Designing an antibody Fv against a Clostridiaceae DUF86 domain-containing protein

Target sequence: MNKERLIKIIEDMQECIVDINECLELLATRKDDKLIIKLSKSSLRQLFVSFHTILEDLCSIVLKEIKKYKIGITLHDSLIILKENGIINEETYVFLEKSRLLRNRISHRYKEPKHEELIEHILTYNNKFEEIVKIAKAYLRD

Starting antibody: VH: QVQLQQSGAELVRPGTSVKVSCKASGYISVLGLIEWIKQRPGQGLEWIGVISVRYSLTNYNEKFRVKATLTADKSSSTAYMQLSSLTSDDSAVYFCARYLDFYWGQGTLVTVSA VL: DIVMTQAAPSVPVTPGESVSISCRSSKSIYDKWIGYPVFWFLQRPGQSPQVLIYRGSNRASGVPDRFSGSGSGTAFTLRISRVEAEDVGVYYCMQPFQSRLTFGSGTRLEIK

The two are predicted to dock like this:
Amino acid sequence: MNKERLIKIIEDMQECIVDINECLELLATRKDDKLIIKLSKSSLRQLFVSFHTILEDLCSIVLKEIKKYKIGITLHDSLIILKENGIINEETYVFLEKSRLLRNRISHRYKEPKHEELIEHILTYNNKFEEIVKIAKAYLRD
Amino acid sequence: QVQLQQSGAELVRPGTSVKVSCKASGYISVLGLIEWIKQRPGQGLEWIGVISVRYSLTNYNEKFRVKATLTADKSSSTAYMQLSSLTSDDSAVYFCARYLDFYWGQGTLVTVSA
Amino acid sequence: DIVMTQAAPSVPVTPGESVSISCRSSKSIYDKWIGYPVFWFLQRPGQSPQVLIYRGSNRASGVPDRFSGSGSGTAFTLRISRVEAEDVGVYYCMQPFQSRLTFGSGTRLEIK
């Protein structure tokens, strides 16, 4: 396990979560500031996509540690393997799979989620983002 | 961890201007919002305005729109506040703070004296 | 502007006792996603304000559980149980709605 790379992945994920929470707060408190609202909405979408890119990196390093990594493996298959190996529980798998599907829709012109749908997802699972960080940190222990 | 380091105390004459800096170290959030707050001696806290260090977008308390000008230097992660046409009413401690975690800078004392 | 009112300018307390500090807003400050985002700060003499409570009832990291925030509508309360000497200072409430921060006038906690 490359612990230096894992530390960087965890830091990137924590920063991404902080930024997501900042956008959520500003969308509620700055409704009269059209530029802040526009930037917060745009940033929230980009941050949500970035979270999944960081998650893919995390899955890759964990799958290599348990000797289940395959070149070209998808995030979908990675999550299934992590669940099957008891690394994430069913509740966490459901969150991440719903999150992955929603992320995929952001890049599709005809399937883009409404802003409210994205916010509802993030708020519903807000405490679960930190659980992923806890799982990752477990691999830093000796 | 974010730390906010403000410039040192200023002793200035009426009618002049002063510029206070607030340097953020550590991770700067996606909008990088820095709030500015005034506290006169023995008085409460009064919001001046906010600036995004990343985008230089500002919003002011209307009371301070003429008195204060907020600027930022993205490359150094530094917010600035310029106070113009100084009077004794401007003598105060000025704080910068990051909105979301409300980590506050140490404050900058500005004293306007003839 | 939303006015935050702290009616009591000071509250004396005997160490070990409990105290409540009140704050009222001139309008409801509710959001369906984040609730009542009232913040509480402690400012000790010669220091910067320190966050104690964020978003109504959430304690900031490192803040003892004897501090608690509550409230709804327009009425908000900071409760301090088993007051200690280090709790001396001025307590401010704050709200961030309508793209601006407004603070209460402060309540000084004094040990008898």
């Amino acid at each position: 396990m490359n612990k230096e790379r894992l530390i960087k992945i965890i830091e990137d994920m924590q920063e991404c979560i902080v930024d997501i929470n900042e956008c959520l707060e500003l969308l509620a408190t700055r409704k009269d500031d059209k530029l802040i609202i526009k930037l917060s909405k745009s940033s929230l979408r980009q941050l949500f996509v970035s979270f999944h890119t960081i998650l893919e990196d995390l899955c890759s390093i964990v799958l290599k540690e348990i000797k289940k990594y395959k070149i070209g493996i998808t995030l979908h298959d990675s999550l299934i393997i992590l669940k099957e190996n008891g690394i994430i529980n069913e509740e966490t798998y459901v969150f991440l799979e719903k999150s992955r599907l929603l992320r995929n829709r952001i890049s599709h012109r005809y399937k883009e989620p409404k802003h409210e749908e994205l916010i509802e997802h993030i708020l519903t699972y807000n405490n679960k983002f930190e659980e992923i960080v806890k799982i990752a940190k477990a691999y830093l222990r000796d | 961890q974010v730390q906010l380091q403000q410039s040192g105390a200023e002793l200035v004459r009426p009618g002049t201007s002063v510029k206070v800096s607030c340097k953020a170290s550590g991770y700067i959030s996606v909008l990088g919002l820095i709030e500015w707050i005034k506290q006169r001696p023995g008085q409460g806290l009064e919001w001046i305005g906010v600036i995004s260090v990343r985008y230089s977008l500002t919003n002011y308390n209307e009371k301070f729109r003429v008195k204060a000008t907020l600027t930022a230097d993205k490359s150094s992660s530094t917010a600035y506040m310029q106070l113009s046409s100084l009077t004794s009413d401007d003598s105060a401690v000025y704080f910068c703070a990051r909105y979301l975690d409300f980590y506050w800078g140490q404050g900058t004392l500005v004293t306007v004296s003839a | 502007d939303i006015v935050m009112t702290q009616a009591a300018p000071s509250v004396p307390v005997t160490p070990g006792e409990s105290v409540s500090i009140s704050c009222r807003s001139s309008k409801s400050i509710y959001d369906k996603w984040i609730g009542y985002p009232v913040f509480w700060f402690l400012q000790r003499p010669g220091q910067s304000p320190q966050v104690l409570i964020y978003r109504g009832s959430n304690r900031a990291s490192g803040v003892p559980d004897r501090f608690s925030g509550s409230g709804s509508g327009t009425a908000f309360t900071l409760r301090i149980s088993r007051v200690e000497a280090e709790d001396v200072g001025v307590y401010y409430c704050m709200q961030p709605f309508q793209s601006r921060l407004t603070f209460g006038s402060g309540t000084r906690l004094e040990i008898k």

The site centres on the target's acidic helix from E15 to T29, the loop from R30 to D33, and the next helix, which presents L35, I36 and L39. Target I119 and L123 add a hydrophobic patch. Antibody residues carry H: for the heavy chain or L: for the light chain, numbered sequentially along each; target residues have no prefix.

Nothing here has been measured, so every structure and every effect on binding is a model's prediction. Each design is built from, and compared with, the best so far, called the working design.

1. What does H:Y27G do? It is inferior by the score and is dropped. The CDR-H1 tyrosine lies against E15 and D19 and hydrogen-bonds to D19, whereas glycine keeps no stable contact. H:V30 gains a contact with C23, apparently too little to replace the ring and its hydroxyl.

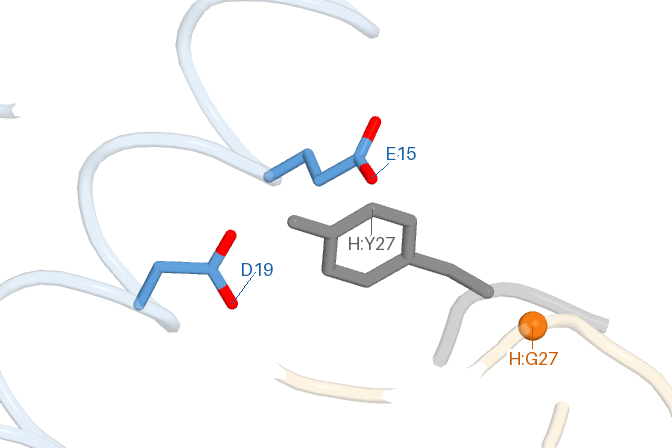
H:Y27G beside target E15 and D19, with the old side chain gray, the new one orange and target residues blue. Only one of the repeated predictions is pictured each time, with dashes for its possible hydrogen bonds; only those that persist from model to model count as bonds in the text.

2. How does H:S52L/H:L100Y fare? The pair is superior by the score and becomes the working design. H:L52 reaches hydrophobic I36, where serine had no lasting contact. In CDR-H3, leucine touched E22 and E25, while tyrosine spreads across V18, N21 and E22. H:Y99 gains a hydrogen bond to E25, though H:V30 and H:L31 lose backbone bonds to E22 and H:L31 leaves L26. Broader packing may explain the gain, but neither mutation can be credited alone.

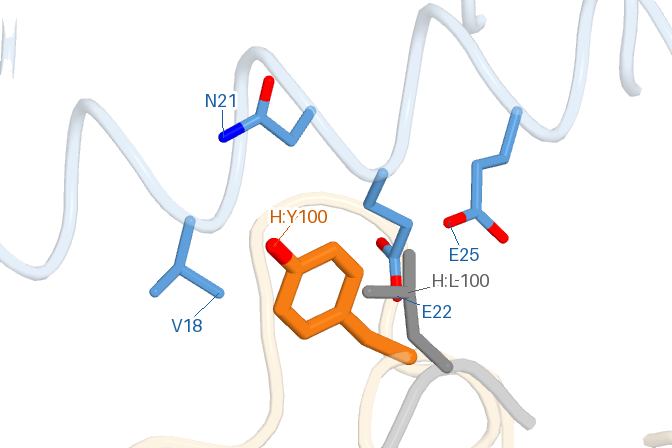
H:L100Y with target V18, N21, E22 and E25.

3. What follows from L:S99R? By the score it is far inferior, so serine stays. Both residues bond backbone to backbone with T29, but arginine merely rests against D32, where serine made a hydrogen bond. Despite the opposite charges, no salt bridge appears. CDR-H1 gains contacts with E22, while H:V30 leaves S43, H:Y99 leaves L26 and L:F97 leaves T29, suggesting that the long side chain shifts the whole fit.

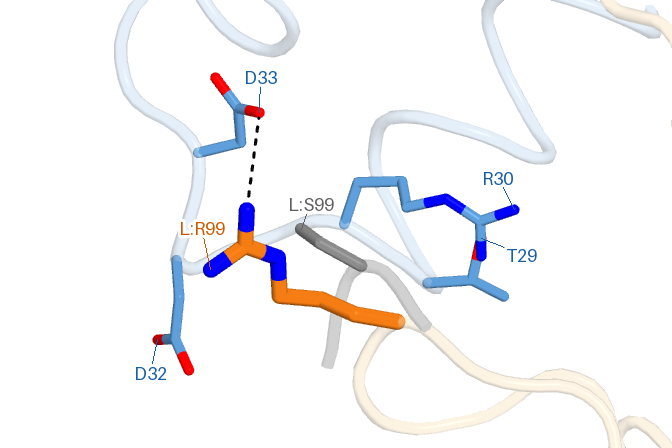
L:S99R with target T29, R30, D32 and D33.

4. How does L:W33I/L:R55W compare? It is inferior by the score and is set aside. Isoleucine still touches I119 and L123, though it offers less surface than tryptophan. L:W55 replaces the salt bridge to E25 with a hydrogen bond and lies against E25 and T29. Reduced hydrophobic cover at one position or awkward bulk at the other could be responsible.

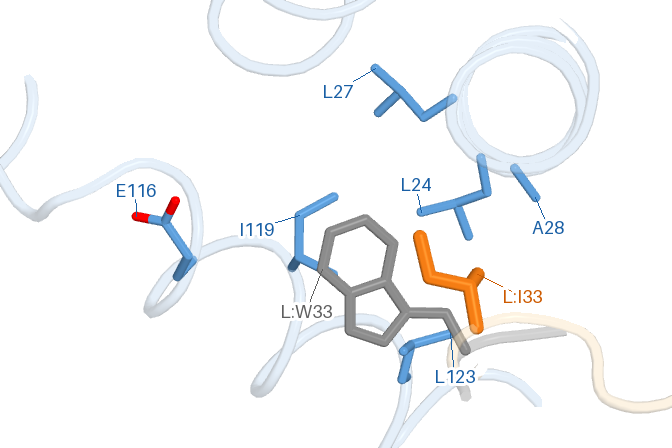
L:W33I with target L24, L27, I119 and L123.

5. What happens with H:Y55A/H:Y99D? The result is far inferior by the score, and both tyrosines stay. H:Y55 covered L39, while H:Y99 lay against E25 and L26 and hydrogen-bonded to E25. The mutant cannot be placed reliably on the target, so its contacts are unknown. Losing the rings, or bringing a negative charge near E25, is a plausible cause.

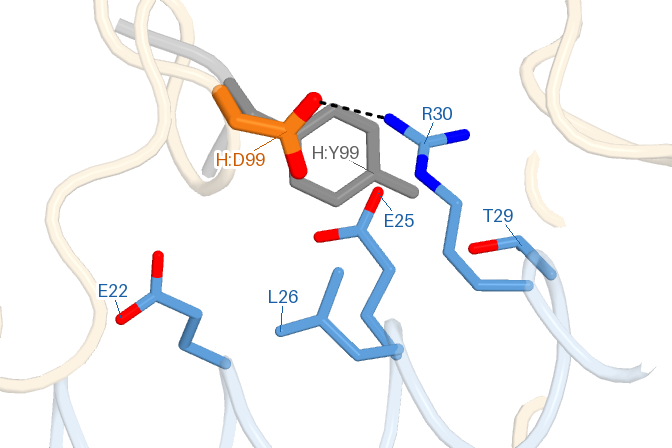
H:Y99D with target E22, E25 and L26.

6. What is the effect of H:L57H? This design is superior by the score and is carried forward. The CDR-H2 leucine touched only L35. Histidine keeps that contact, reaches D33 and I36, and hydrogen-bonds to D33, as H:N59 now does too. A polar ring seems well suited to this boundary between acidic and hydrophobic surface.

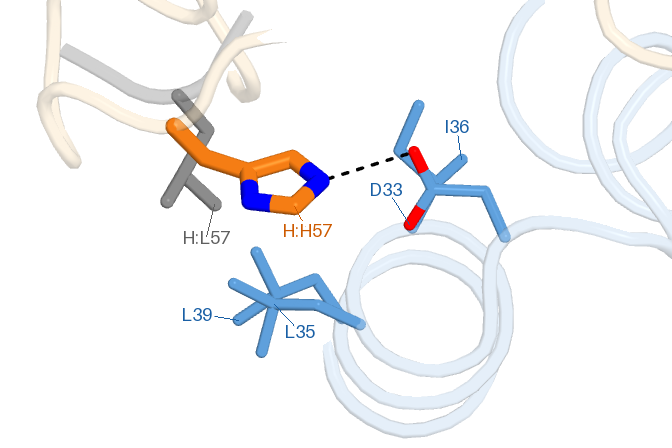
H:L57H with target D33, L35, I36 and L39.

7. Where does H:S29G/H:L33G lead? To a design that is inferior by the score and is not kept. The glycines give up serine's hydrogen bond to E22 and leucine's packing against L26. H:V30 rearranges its contacts, and L:R55 loses its salt bridge to E25. Missing side chains and a more flexible CDR-H1 may both contribute.

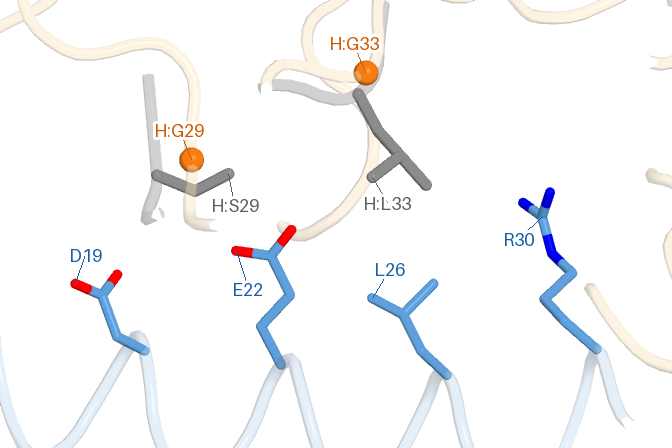
H:S29G/H:L33G with target D19, E22, L26 and R30.

8. What does H:Y100R do? It comes out about level by the score, so tyrosine stays. Arginine keeps V18 and E22, leaves N21, and adds a salt bridge to D19 and a hydrogen bond to the E15 backbone. Elsewhere H:L31 regains L26, but H:V30 loses S43 and its backbone bond to D19, and H:H57 leaves I36. The gains and losses appear to cancel.

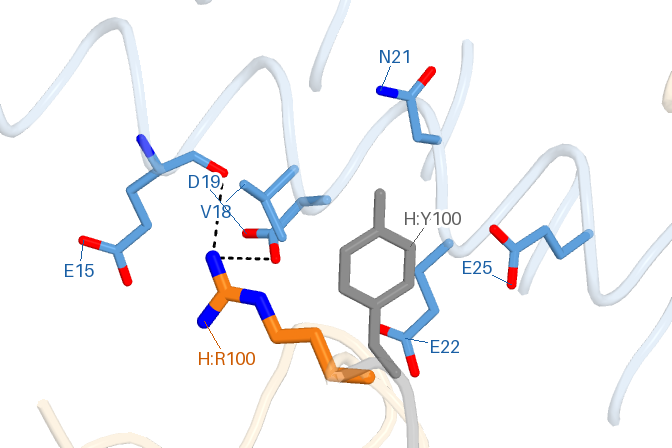
H:Y100R with target E15, V18, D19 and E22.

9. How does L:L101I fare? By the score it is essentially unchanged, and leucine is retained. Either side chain only grazes R30, so swapping these similar hydrophobic residues probably alters little that the target meets.

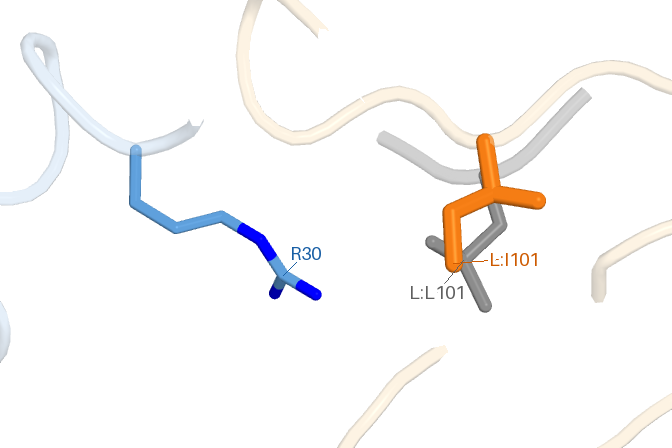
L:L101I with target R30.

10. What comes of L:R55S? It is superior by the score and joins the working design. In CDR-L2, serine hydrogen-bonds to E25 in place of arginine's salt bridge and packing. H:Y100 and L:P37 now close against E25, and L:P96 gains a backbone hydrogen bond to R30. The hydrogen bonds from H:S29 to E22 and H:V30 to D19 go, as does the salt bridge from H:E35 to R30. A small polar residue may give its neighbours room to settle around E25.

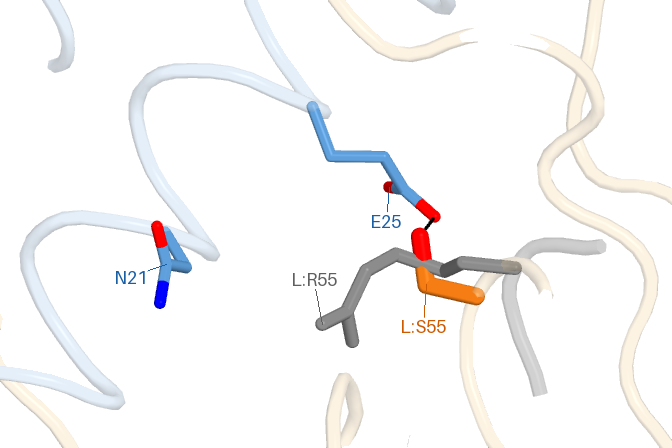
L:R55S with target N21 and E25.

11. How does L:F39L compare? The mutation is inferior by the score and is discarded. Phenylalanine lies against E25, while leucine makes no lasting contact, probably because it lacks the ring's reach. L:P96 loses its bond to R30. The links from H:S29 to E22 and H:E35 to R30 return without rescuing the design.

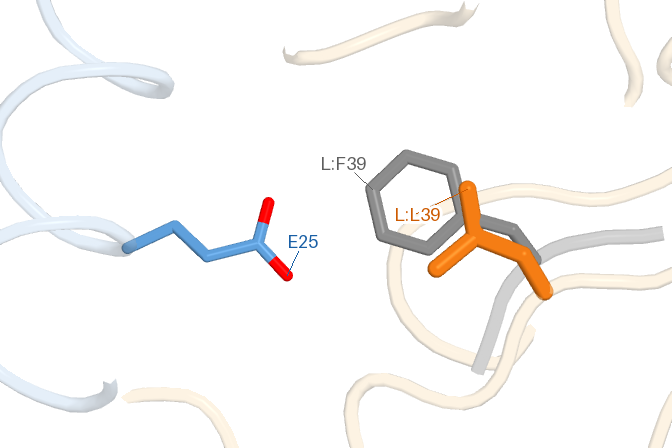
L:F39L with target E25.

12. What happens with H:Y100R/L:P37Y? The pair proves inferior by the score, and neither is adopted. Arginine again forms a salt bridge to D19 but gives up N21 and E25. L:Y37 keeps proline's contact with E25, adds a hydrogen bond to it and reaches T29, while H:Y99 stops packing against E25 and L:P96 loses its bond to R30. Crowding by the new ring is possible, but arginine's neutral result came before L:R55S, so either mutation could be the cause.

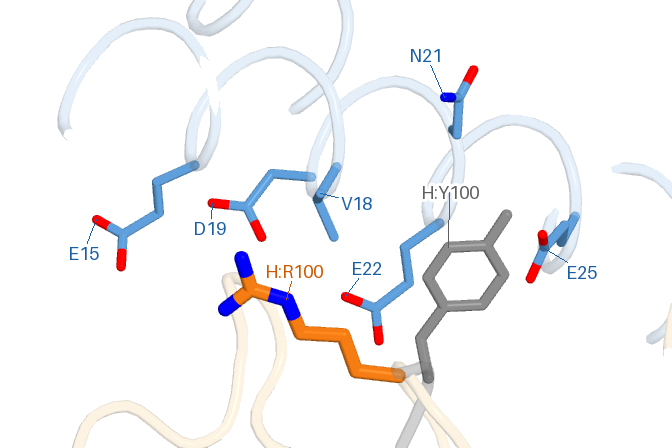
H:Y100R with target V18, D19, N21, E22 and E25.

13. What is the effect of H:Y99F/H:Y100K? By the score this design is inferior, and the working design stands. Phenylalanine preserves packing against E25 and L26 but has no hydroxyl to bond with E25. Lysine touches only E22, leaving V18, N21 and E25. L:P37 also loses E25, and L:P96 its bond to R30. Either the missing hydroxyl or the narrower footprint could account for the decline.

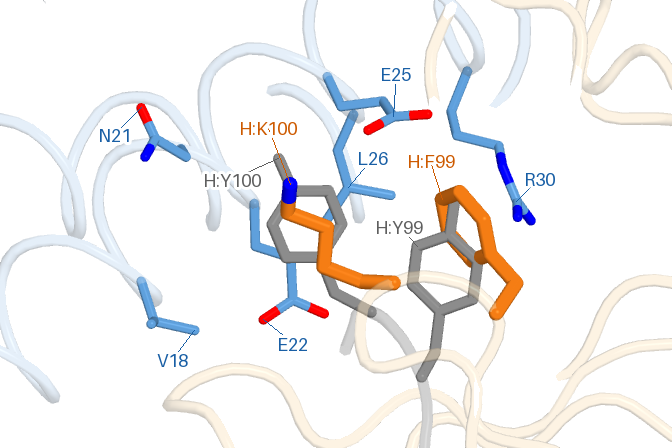
H:Y99F/H:Y100K with target V18, N21, E22, E25 and L26.

14. What does H:Y100S do? It is inferior by the score and is dropped. Serine reaches only E22, where tyrosine also covered V18, N21 and E25. H:Y99 and L:P37 stop packing against E25, and L:P96 loses its bond to R30. This single mutation suggests that a large side chain here both covers the helix and supports its neighbours.

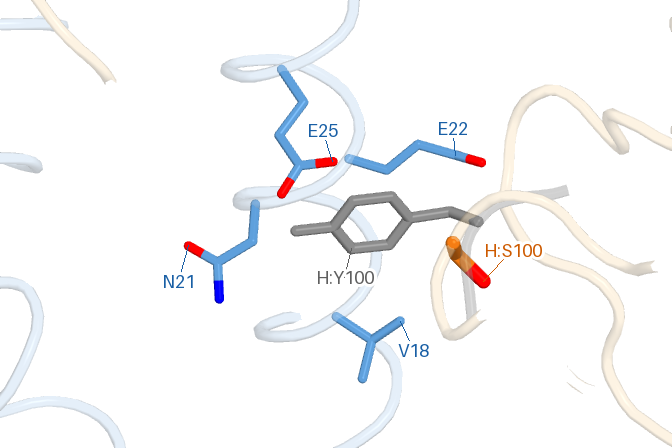
H:Y100S with target V18, N21, E22 and E25.

15. What follows from L:Q98F? The design is roughly tied by the score, so glutamine remains. Both residues hydrogen-bond to the T29 backbone through their own backbone, which probably explains why the side chain matters little.

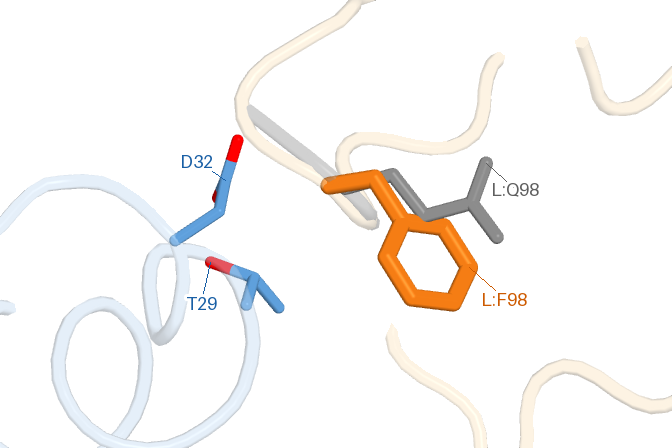
L:Q98F with target T29 and D32.

16. How does L:D31L/L:P96V fare? It is far inferior by the score and is rejected. Aspartate touched A28 and formed a salt bridge with K31, whereas uncharged leucine only brushes A28 and T29. Valine hardly reaches T29 and loses proline's backbone bond to R30. L:I34, L:P37 and L:F97 also lose L24, E25 and T29, respectively. The light chain's fit seems to loosen broadly, though the share of each mutation is unknown.

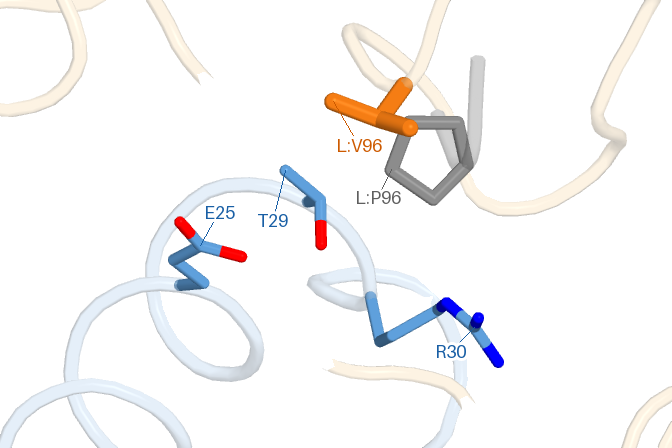
L:P96V with target E25, T29 and R30.

The best overall is design 10, which carries H:S52L/H:L57H/H:L100Y/L:R55S. It is far superior to the start by the score, and its interface is predicted with confidence.

Final antibody: VH: QVQLQQSGAELVRPGTSVKVSCKASGYISVLGLIEWIKQRPGQGLEWIGVILVRYSHTNYNEKFRVKATLTADKSSSTAYMQLSSLTSDDSAVYFCARYYDFYWGQGTLVTVSA VL: DIVMTQAAPSVPVTPGESVSISCRSSKSIYDKWIGYPVFWFLQRPGQSPQVLIYSGSNRASGVPDRFSGSGSGTAFTLRISRVEAEDVGVYYCMQPFQSRLTFGSGTRLEIK

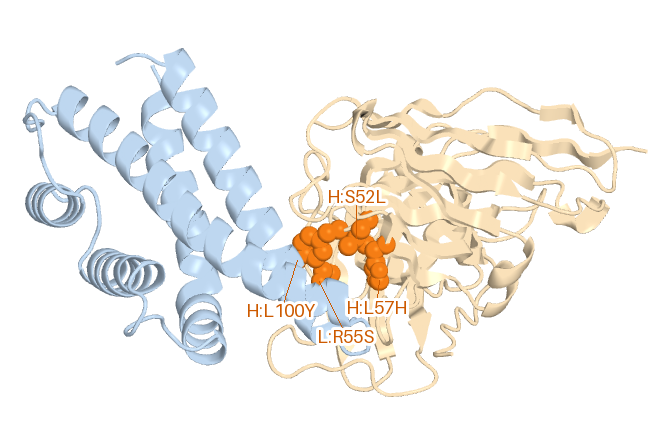
The whole final complex, with the target pale blue, the antibody pale orange and side chains that differ from the start as orange spheres.

Along the acidic helix, the predictions favor aromatic packing and neutral hydrogen-bond donors: H:Y27 at E15 and D19, H:Y99 and L:F39 at E25, and a small polar L:S55 beside them. H:Y100 supplies broad cover from V18 to E25, which arginine matches by the score in one setting. On the hydrophobic surfaces, the favored design places H:L33 on L26, H:L52 on I36, H:Y55 on L39 and L:W33 on I119 and L123, although these positions are only varied in paired mutations.

At the target's loop, the predictions favor the polar ring of H:H57 by D33 and the small hydroxyl-bearing L:S99 by D32, with L:D31 and L:P96 kept together for K31 and R30. L:Q98 and L:L101 tolerate the replacements tried. The predictions argue against shrinking the contacting aromatics, stripping CDR-H1 side chains down to glycine, or adding positive charge simply because the site is acidic: no design that introduces arginine or lysine improves predicted binding.